Engineer: The target is an SRPBCC family protein from Actinomycetes, with this sequence: MITVEHVAAYPAAPEAVFAVLADLERHPDWQADVLSAHVDGPVRQDATVTQVRKVMGKRAEITLTVAELVPGERLVLRTAPGTRPGVTQRYTVTADGPGSRVEFRLELDGVPKLAEHLVRAQLGKQVPLLFDRLGALVAAR
The starting binder is a nanobody, numbered, like the target, straight along the chain: QVQLVESGGGLVQAEGSLRLSCLVSGDIDSVNIMGWYRQAPGKQREFVARINSAGSTAYADSVRGRFTISKDNSKKTLYLQMGSLQPEDTAVYYCRLLSSAAYWGQGTQVTVSS

In silico complex, binder last:
């Protein structure tokens, strides 16, 4: 299992940052490898979101479930059972003075052993860039 | 550019059937997800059914067993076969495509009279 963690801080209030995180159909606006996304109904626990992602120049369909939602505080997205690799994305938003602190944890299960160190290294470089783009989006609002 | 054009809506009596079509124009990637969504007056748009490029399907509980999603790749057409229609199925039905971007059709009205 691969685990990648990142912490980012933003001048925007927690509810403003969380609104962008929870707007699942707008994830392509800050996650460069997500080409399109759709949510089956309202964003709530157990909602299904479907994405077309670009991975290594090729497209893949990914189905995620909202495994946990605590408004303004926590969002957990998990791949549907049987997906390889299994992916869990955990976002926790807390106040940091007038601004916000976002803690992110990415877990990948089922990545081939021979590829694990390369995948971990690539994610370690890419994840901070995603949160830089998130910051730009929140600031532009 | 990609366009989605729905057709096949109309007025039908309860317990009747309709077949909706969605014609896709333009080039799309072989990895895609297509679906049907609907919006009744005064309600939020809701998921009805989807089909992926491998042919795997999913349905909303409210339509499972009554509706069938399918596609014909040679005609670039998505279908929704609707059977055992009830007045609560009355809505504007929208085609959706997820590919290199997300697209919606213009919608087609389905009205089920009692």

Analyst: Everything here, structures and outcomes alike, is computed rather than measured: binding is predicted from how a model judges the interface.

Engineer: The first mutant carries three mutations: D to S at position 29 in CDR1, and S to R at position 100 and A to V at position 102, both in CDR3. Is this set deleterious to binding of the target?

Analyst: Yes, it is predicted to be deleterious, so the starting design remains the incumbent. In that design, the binder's D29 forms a salt bridge with the target's R59, S100 lies lightly against L35 and R59, and A102 just reaches S36. The model finds no trustworthy placement for the three replacements. A likely reason is charge: S29 cannot pair with R59, and R100 brings a second positive charge close to it. The mutations came together, so none can be blamed alone.

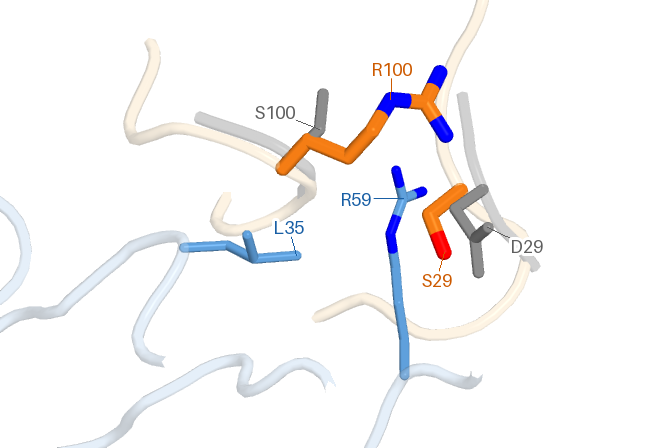
S100R and D29S laid onto the earlier design's pose, with old side chains in gray, new ones in orange and the target's L35 and R59 in blue. Here and below, any dashes link polar atoms that lie close in one sampled model; the description keeps to bonds found in a majority of the models.

Engineer: Next is I to R at position 33, in CDR1. Does it weaken or strengthen the grip of this binder on the target?

Analyst: It weakens the grip, by prediction, and the incumbent stays. I33 sits against the target's T50, V52 and E61, and the model cannot place R33 there with any confidence. The probable problem is polarity: a long, charged side chain replaces a greasy one that was resting partly on a valine.

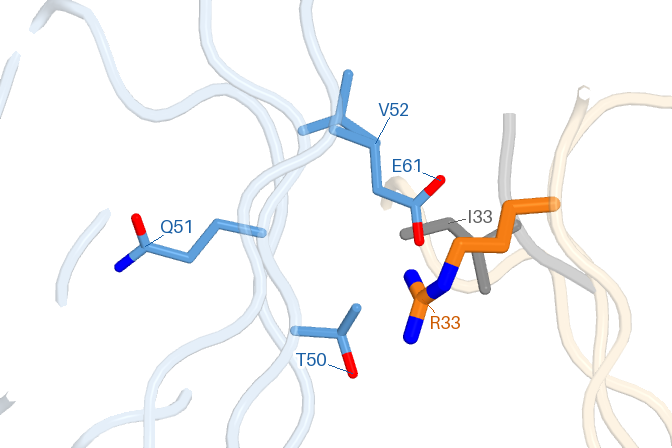
I33R laid onto the earlier design's pose, near the target's T50, Q51, V52 and E61.

Engineer: Now A to W at position 101, in CDR3. How should this mutant be ranked against the incumbent in binding the target?

Analyst: Below it, according to the model, so nothing is carried forward. A101 is a small residue that only grazes the target's L35 and S36. W101 gets no reliable position. Size is the likely obstacle, since tryptophan is far bulkier than alanine.

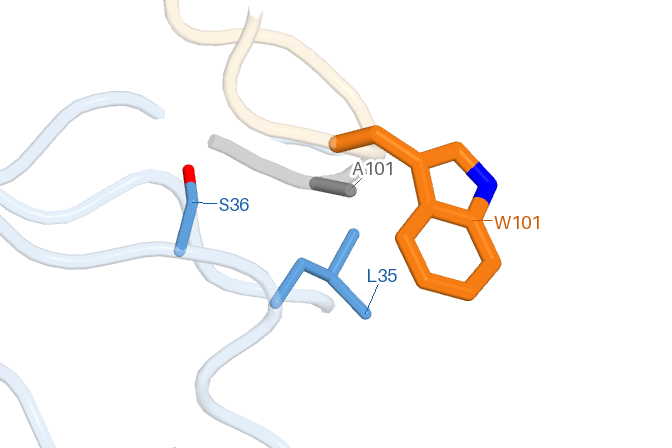
A101W, shown with the target's L35 and S36.

Engineer: Would ordering A to Y at position 101 give me a better binder than I have now?

Analyst: No, a worse binder is expected, and the incumbent is unchanged. The starting point is the same light contact from A101 to the target's L35 and S36, and Y101 has no dependable pose either. Tyrosine carries a polar hydroxyl that tryptophan lacks, yet both fall short, which again suggests that a large aromatic side chain is poorly tolerated here.

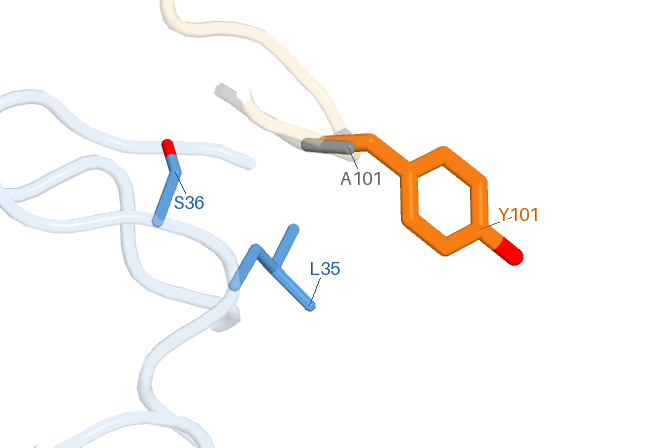
A101Y, shown with the target's L35 and S36.

Engineer: Take three mutations together: V to W at position 31 in CDR1, and L to F at position 98 and S to I at position 100 in CDR3. Tighter or looser binding?

Analyst: Looser, the model predicts, and the incumbent holds. V31 lies against the target's R59 and A60, L98 covers S36, A37, H38 and T50, and S100 makes slight contact with L35 and R59. None of the new side chains is placed convincingly. All three are larger than the ones they replace, so crowding is a fair guess, but the set does not show which one matters.

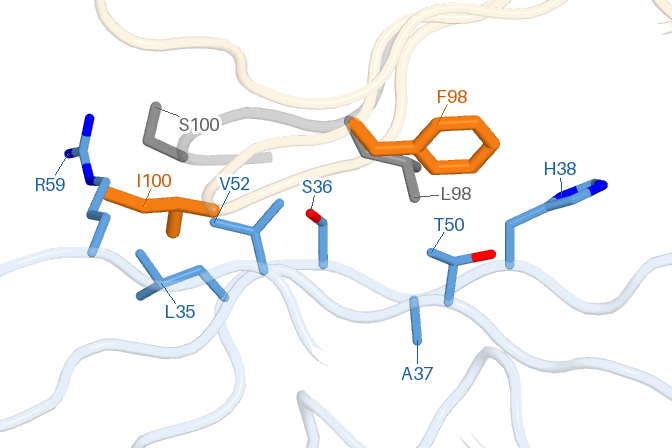
L98F and S100I laid onto the earlier design's pose, among the target's L35, S36, A37, H38, T50, V52 and R59.

Engineer: Is A to S at position 54, in CDR2, deleterious to binding of the target?

Analyst: No; it is predicted to be strongly advantageous, and the A54S mutant becomes the incumbent. A54 has no lasting contact with the target, while S54 comes just within reach of E61, where its polar hydroxyl may suit the acidic side chain. Elsewhere, the binder's F47 now meets the target's H38 and G41, and R50 also rests on H38. In exchange, I33 loses E61, Y37 no longer lies against H38, and L98 lets go of A37. So slight a touch from S54 does not fully explain so large a gain.

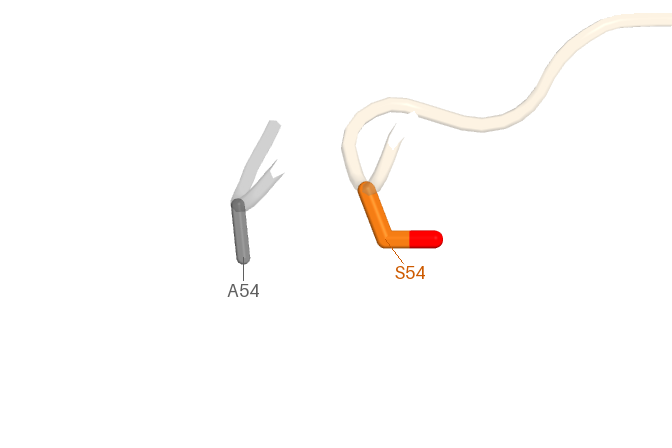
A54S, at a position with no target residue close enough to be drawn.

Engineer: With S54 in place, try I to N at position 33. Does that weaken or strengthen the grip?

Analyst: It weakens it greatly in the model, and the incumbent stays. I33 now leans on the target's T50, and N33 has no credible placement. Asparagine is uncharged, so charge cannot be the whole story at this position. Arginine and asparagine are both polar, and the loss of isoleucine's greasy surface is the simplest reading of both results.

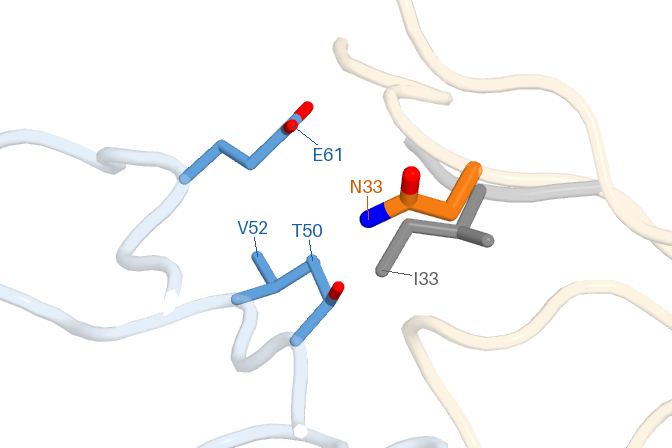
I33N laid onto the earlier design's pose, near the target's T50, V52 and E61.

Engineer: How should A to S at position 102, in CDR3, be ranked against the incumbent?

Analyst: Level with it, by prediction, so the mutation is not carried forward. A102 has no sustained contact with the target. S102 skims S36, and the binder's L98 regains A37. Adding one small hydroxyl at the margin of the contact probably changes too little to matter.

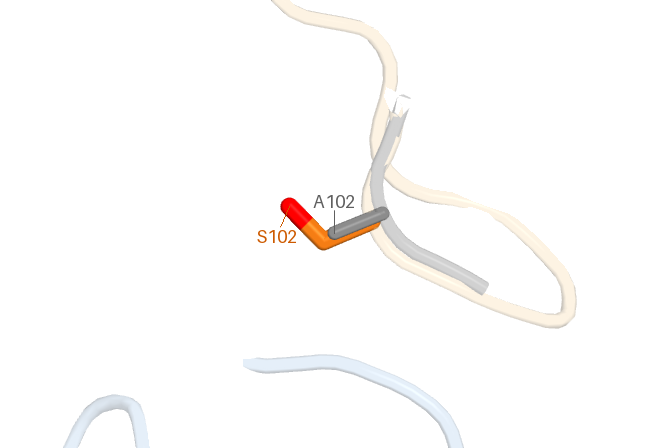
A102S, at a position with no target residue close enough to be drawn.

Engineer: Would ordering S to D at position 100 give me a better binder than I have now?

Analyst: Yes, a better binder is predicted, and S100D joins A54S in the incumbent. The listed contacts hardly change: S100 and D100 both touch the target's L35 and R59 lightly. What changes is charge, and a negative side chain beside the positive R59 is the likely source of the gain.

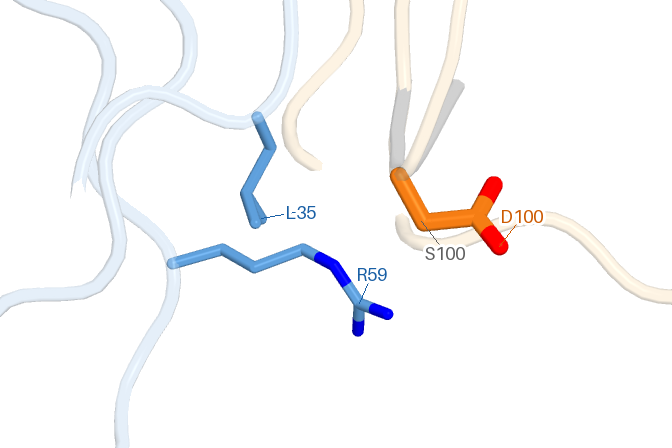
S100D, shown with the target's L35 and R59.

Engineer: Next to it in CDR3, S to P at position 99. Tighter or looser binding?

Analyst: Much looser, the model expects, and the incumbent stays. The backbone of S99 hydrogen-bonds to the target's S36. P99 has no pose worth trusting, so that bond can no longer be counted on. Proline is nonpolar and more rigid than serine, which may disturb the loop in this setting.

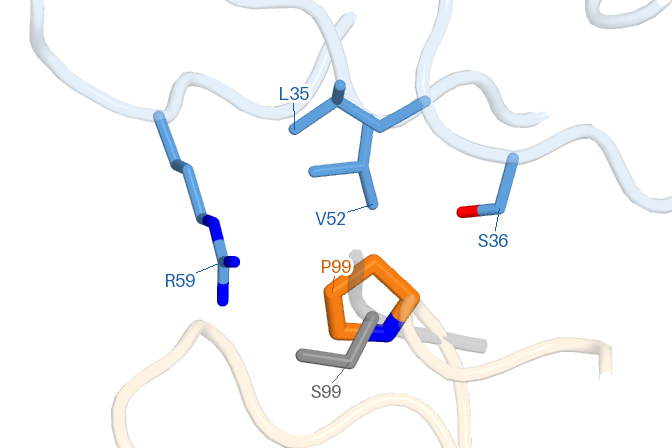
S99P, shown with the target's L35, S36, V52 and R59.

Engineer: Suppose S to P at position 99 comes with A to G at position 101 and A to S at position 102. Is that set deleterious?

Analyst: Yes, severely so by prediction, and the incumbent is kept. It starts with S99's backbone bond to the target's S36, a light touch from A101 on L35 and S36, and another from A102 on S36. None of the three replacements is placed with confidence. The smaller G101 and the polar S102 evidently do not rescue P99 here, though the contacts don't show why.

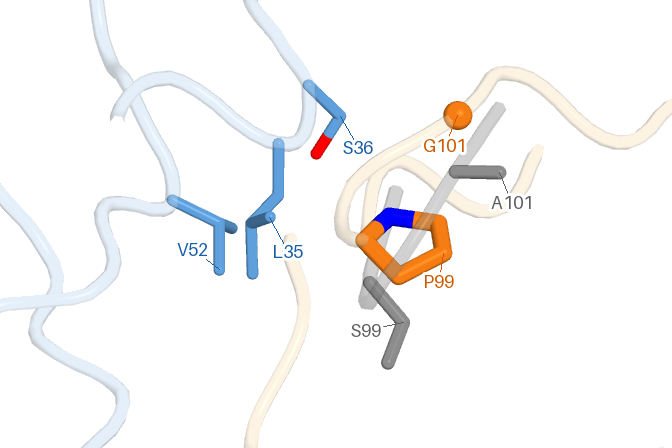
S99P and A101G laid onto the earlier design's pose, near the target's L35, S36 and V52.

Engineer: Another triple: V to R at position 31 in CDR1, with R to N at position 96 and D to Q at position 100 in CDR3. Does it weaken or strengthen the grip?

Analyst: It weakens it severely in the model, and the incumbent is untouched. V31 lies against the target's R59, A60 and E61, R96 forms a salt bridge with E25, and D100 sits lightly by L35 and R59. All three replacements lack a believable pose. Charge is the likely theme: R31 sets positive against R59, N96 cannot pair with E25, and Q100 gives up the negative charge near R59. The shares cannot be separated.

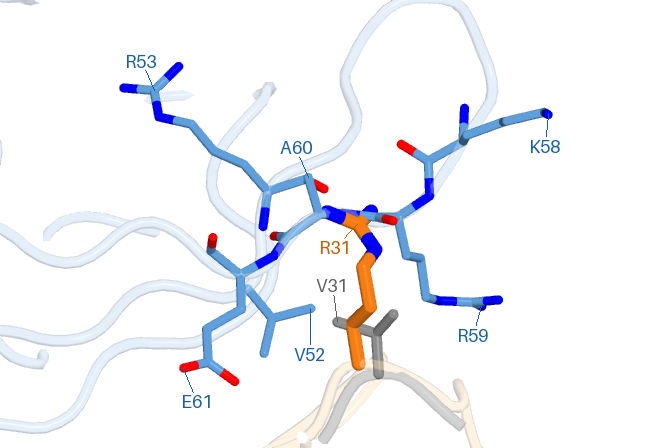
V31R laid onto the earlier design's pose, near the target's V52, R53, K58, R59, A60 and E61.

Engineer: How should A to G at position 58, just after the CDR2 turn, be ranked against the incumbent?

Analyst: Level with it, as predicted, so it is not adopted. A58 and G58 both make only a faint contact with the target's D40. The binder's I33 picks up Q51 and V52, but that brings no overall gain. Removing one methyl group from such a marginal contact is probably too small a change to register.

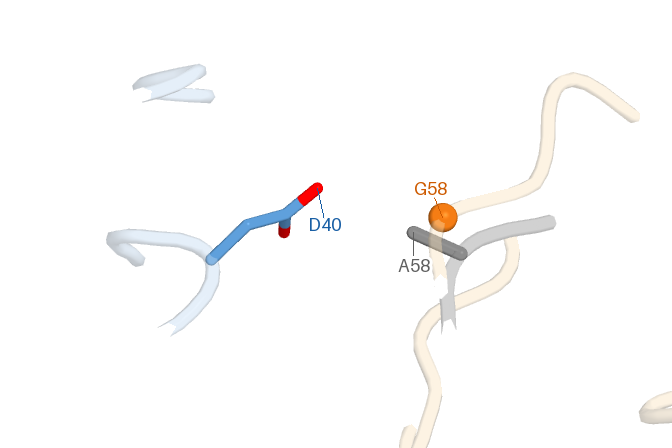
A58G, shown with the target's D40.

Engineer: Would ordering R to Y at position 50, in CDR2, give me a better binder?

Analyst: No, a much worse binder is predicted, and the incumbent stays. R50 rests on the target's H38 and D40 and forms a salt bridge with D40. Y50 cannot be placed reliably. Tyrosine offers an aromatic ring but no positive charge, so the lost pairing with D40 is the likely cost.

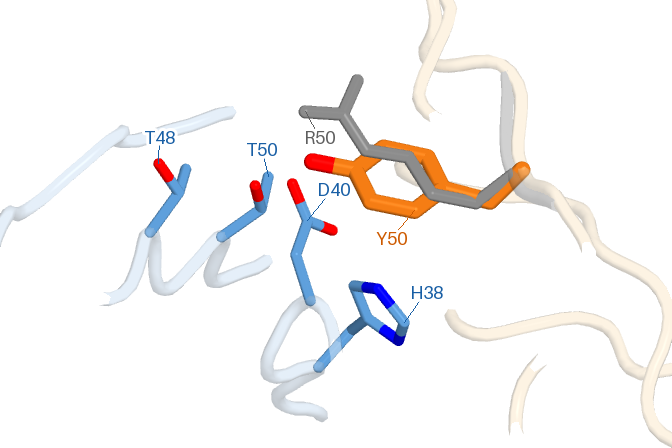
R50Y laid onto the earlier design's pose, near the target's H38, D40, T48 and T50.

Engineer: Back to position 58, now A to E. Tighter or looser?

Analyst: Neither, really; the model puts it about even, and the incumbent is retained. E58 loses A58's faint contact with the target's D40, perhaps because two negative charges avoid each other. Around it, the backbone of N32 gains a hydrogen bond to E61, and I33 reaches V52 and E61 but leaves T50. F47 gives up H38 and G41. Gains and losses seem to cancel.

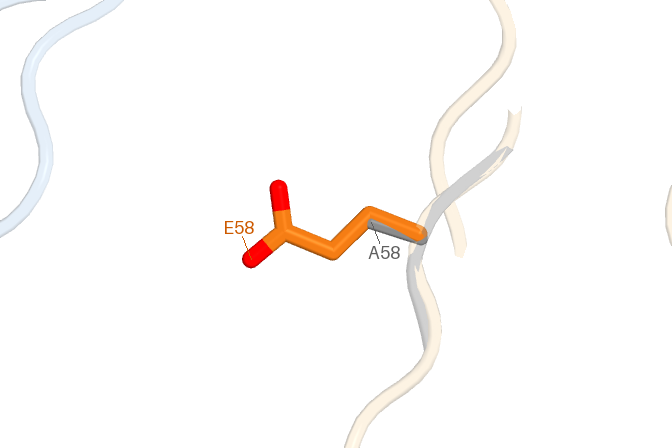
A58E, with the old binder laid onto the new pose and no target residue close enough to be drawn.

Engineer: Is R to N at position 50 deleterious?

Analyst: Yes, strongly so by prediction, and the incumbent stands. The same contacts are at stake: R50 against the target's H38 and D40, with the salt bridge to D40. N50 has no convincing pose. Asparagine is polar but neutral, so it shares tyrosine's failing, the missing positive charge.

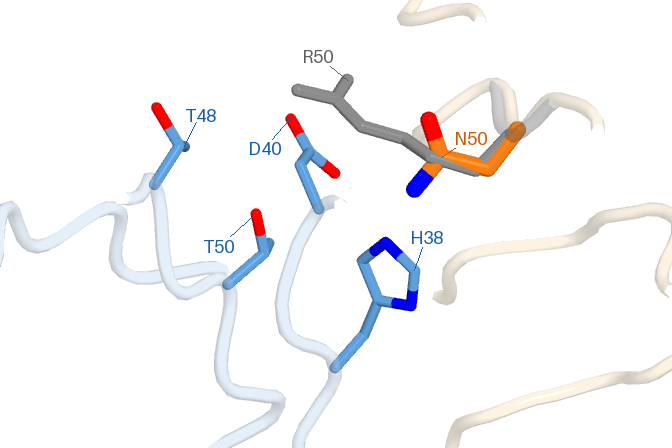
R50N laid onto the earlier design's pose, near the target's H38, D40, T48 and T50.

Engineer: One more triple: A to G at position 58, S to P at position 99 and A to S at position 102. Does it weaken or strengthen the grip?

Analyst: It strengthens it, the model predicts, and all three mutations enter the incumbent. S99's backbone bond to the target's S36 goes, but P99 now rests on L35, V52 and R59, a plausible home for a nonpolar side chain. G58 still just meets D40, and S102 has no stable contact. I33 gains H38 and V52, and N52 gains T50. Against that, S53 loses a backbone hydrogen bond to E61, R96 loses its salt bridge with E25, and L98 leaves H38. A58G and A102S were each neutral alone, and S99P failed both alone and beside A101G and A102S. The benefit therefore belongs to the combination, and the contacts don't reveal why it works.

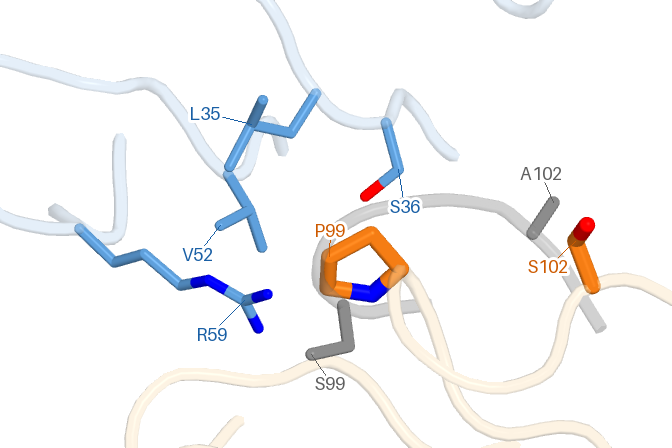
S99P and A102S, shown with the target's L35, S36, V52 and R59.

Engineer: Which design is the overall best, and how does it compare with the start?

Analyst: It is this last mutant, carrying A54S, A58G, S99P, S100D and A102S, and it is predicted to bind far better than the starting design. Its full sequence is: QVQLVESGGGLVQAEGSLRLSCLVSGDIDSVNIMGWYRQAPGKQREFVARINSSGSTGYADSVRGRFTISKDNSKKTLYLQMGSLQPEDTAVYYCRLLPDASYWGQGTQVTVSS

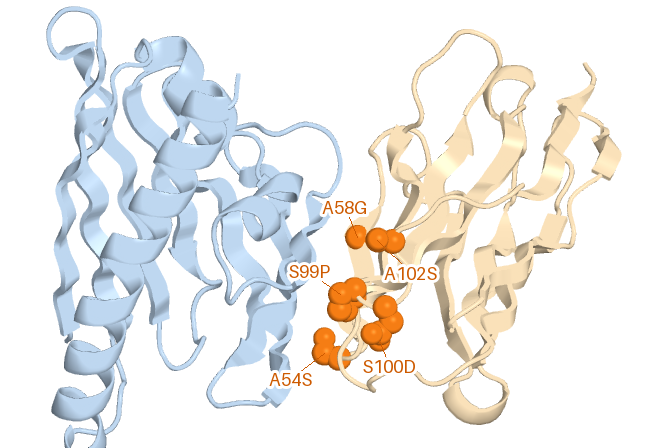
The whole final complex, with the target in pale blue, the binder in pale orange and the side chains that differ from the start as orange spheres.

Engineer: So what does this target want from a binder?

Analyst: The predictions favor matching charge at two places. Near the target's D40, position 50 should stay arginine: a neutral aromatic and a neutral polar residue both fail there. Near R59, acidic side chains suit positions 29 and 100. In the final model, D29 and D100 both form salt bridges with R59. The gain from S100D was isolated, while the case for D29 rests on its contacts and one mixed mutant. Avoid adding positive charge beside R59, although that advice also comes only from mixed sets.

Between those sites, position 33 wants a greasy side chain such as isoleucine, against H38, T50 and V52; polar replacements fail. Position 54 favors a small polar serine, which hydrogen-bonds to E61 in the final model, with N52 and S53 bonding there too. Position 101 should stay small, since both large aromatics lose, and glycine was tried only within a failed set.

Positions 58 and 102 tolerate the changes tried singly. Proline at 99 is conditional: it is favored only with G58 and S102 on this background, so it should not be moved alone into another design. Keeping V31 and L98 is the cautious choice, because their replacements were only ever tested in company.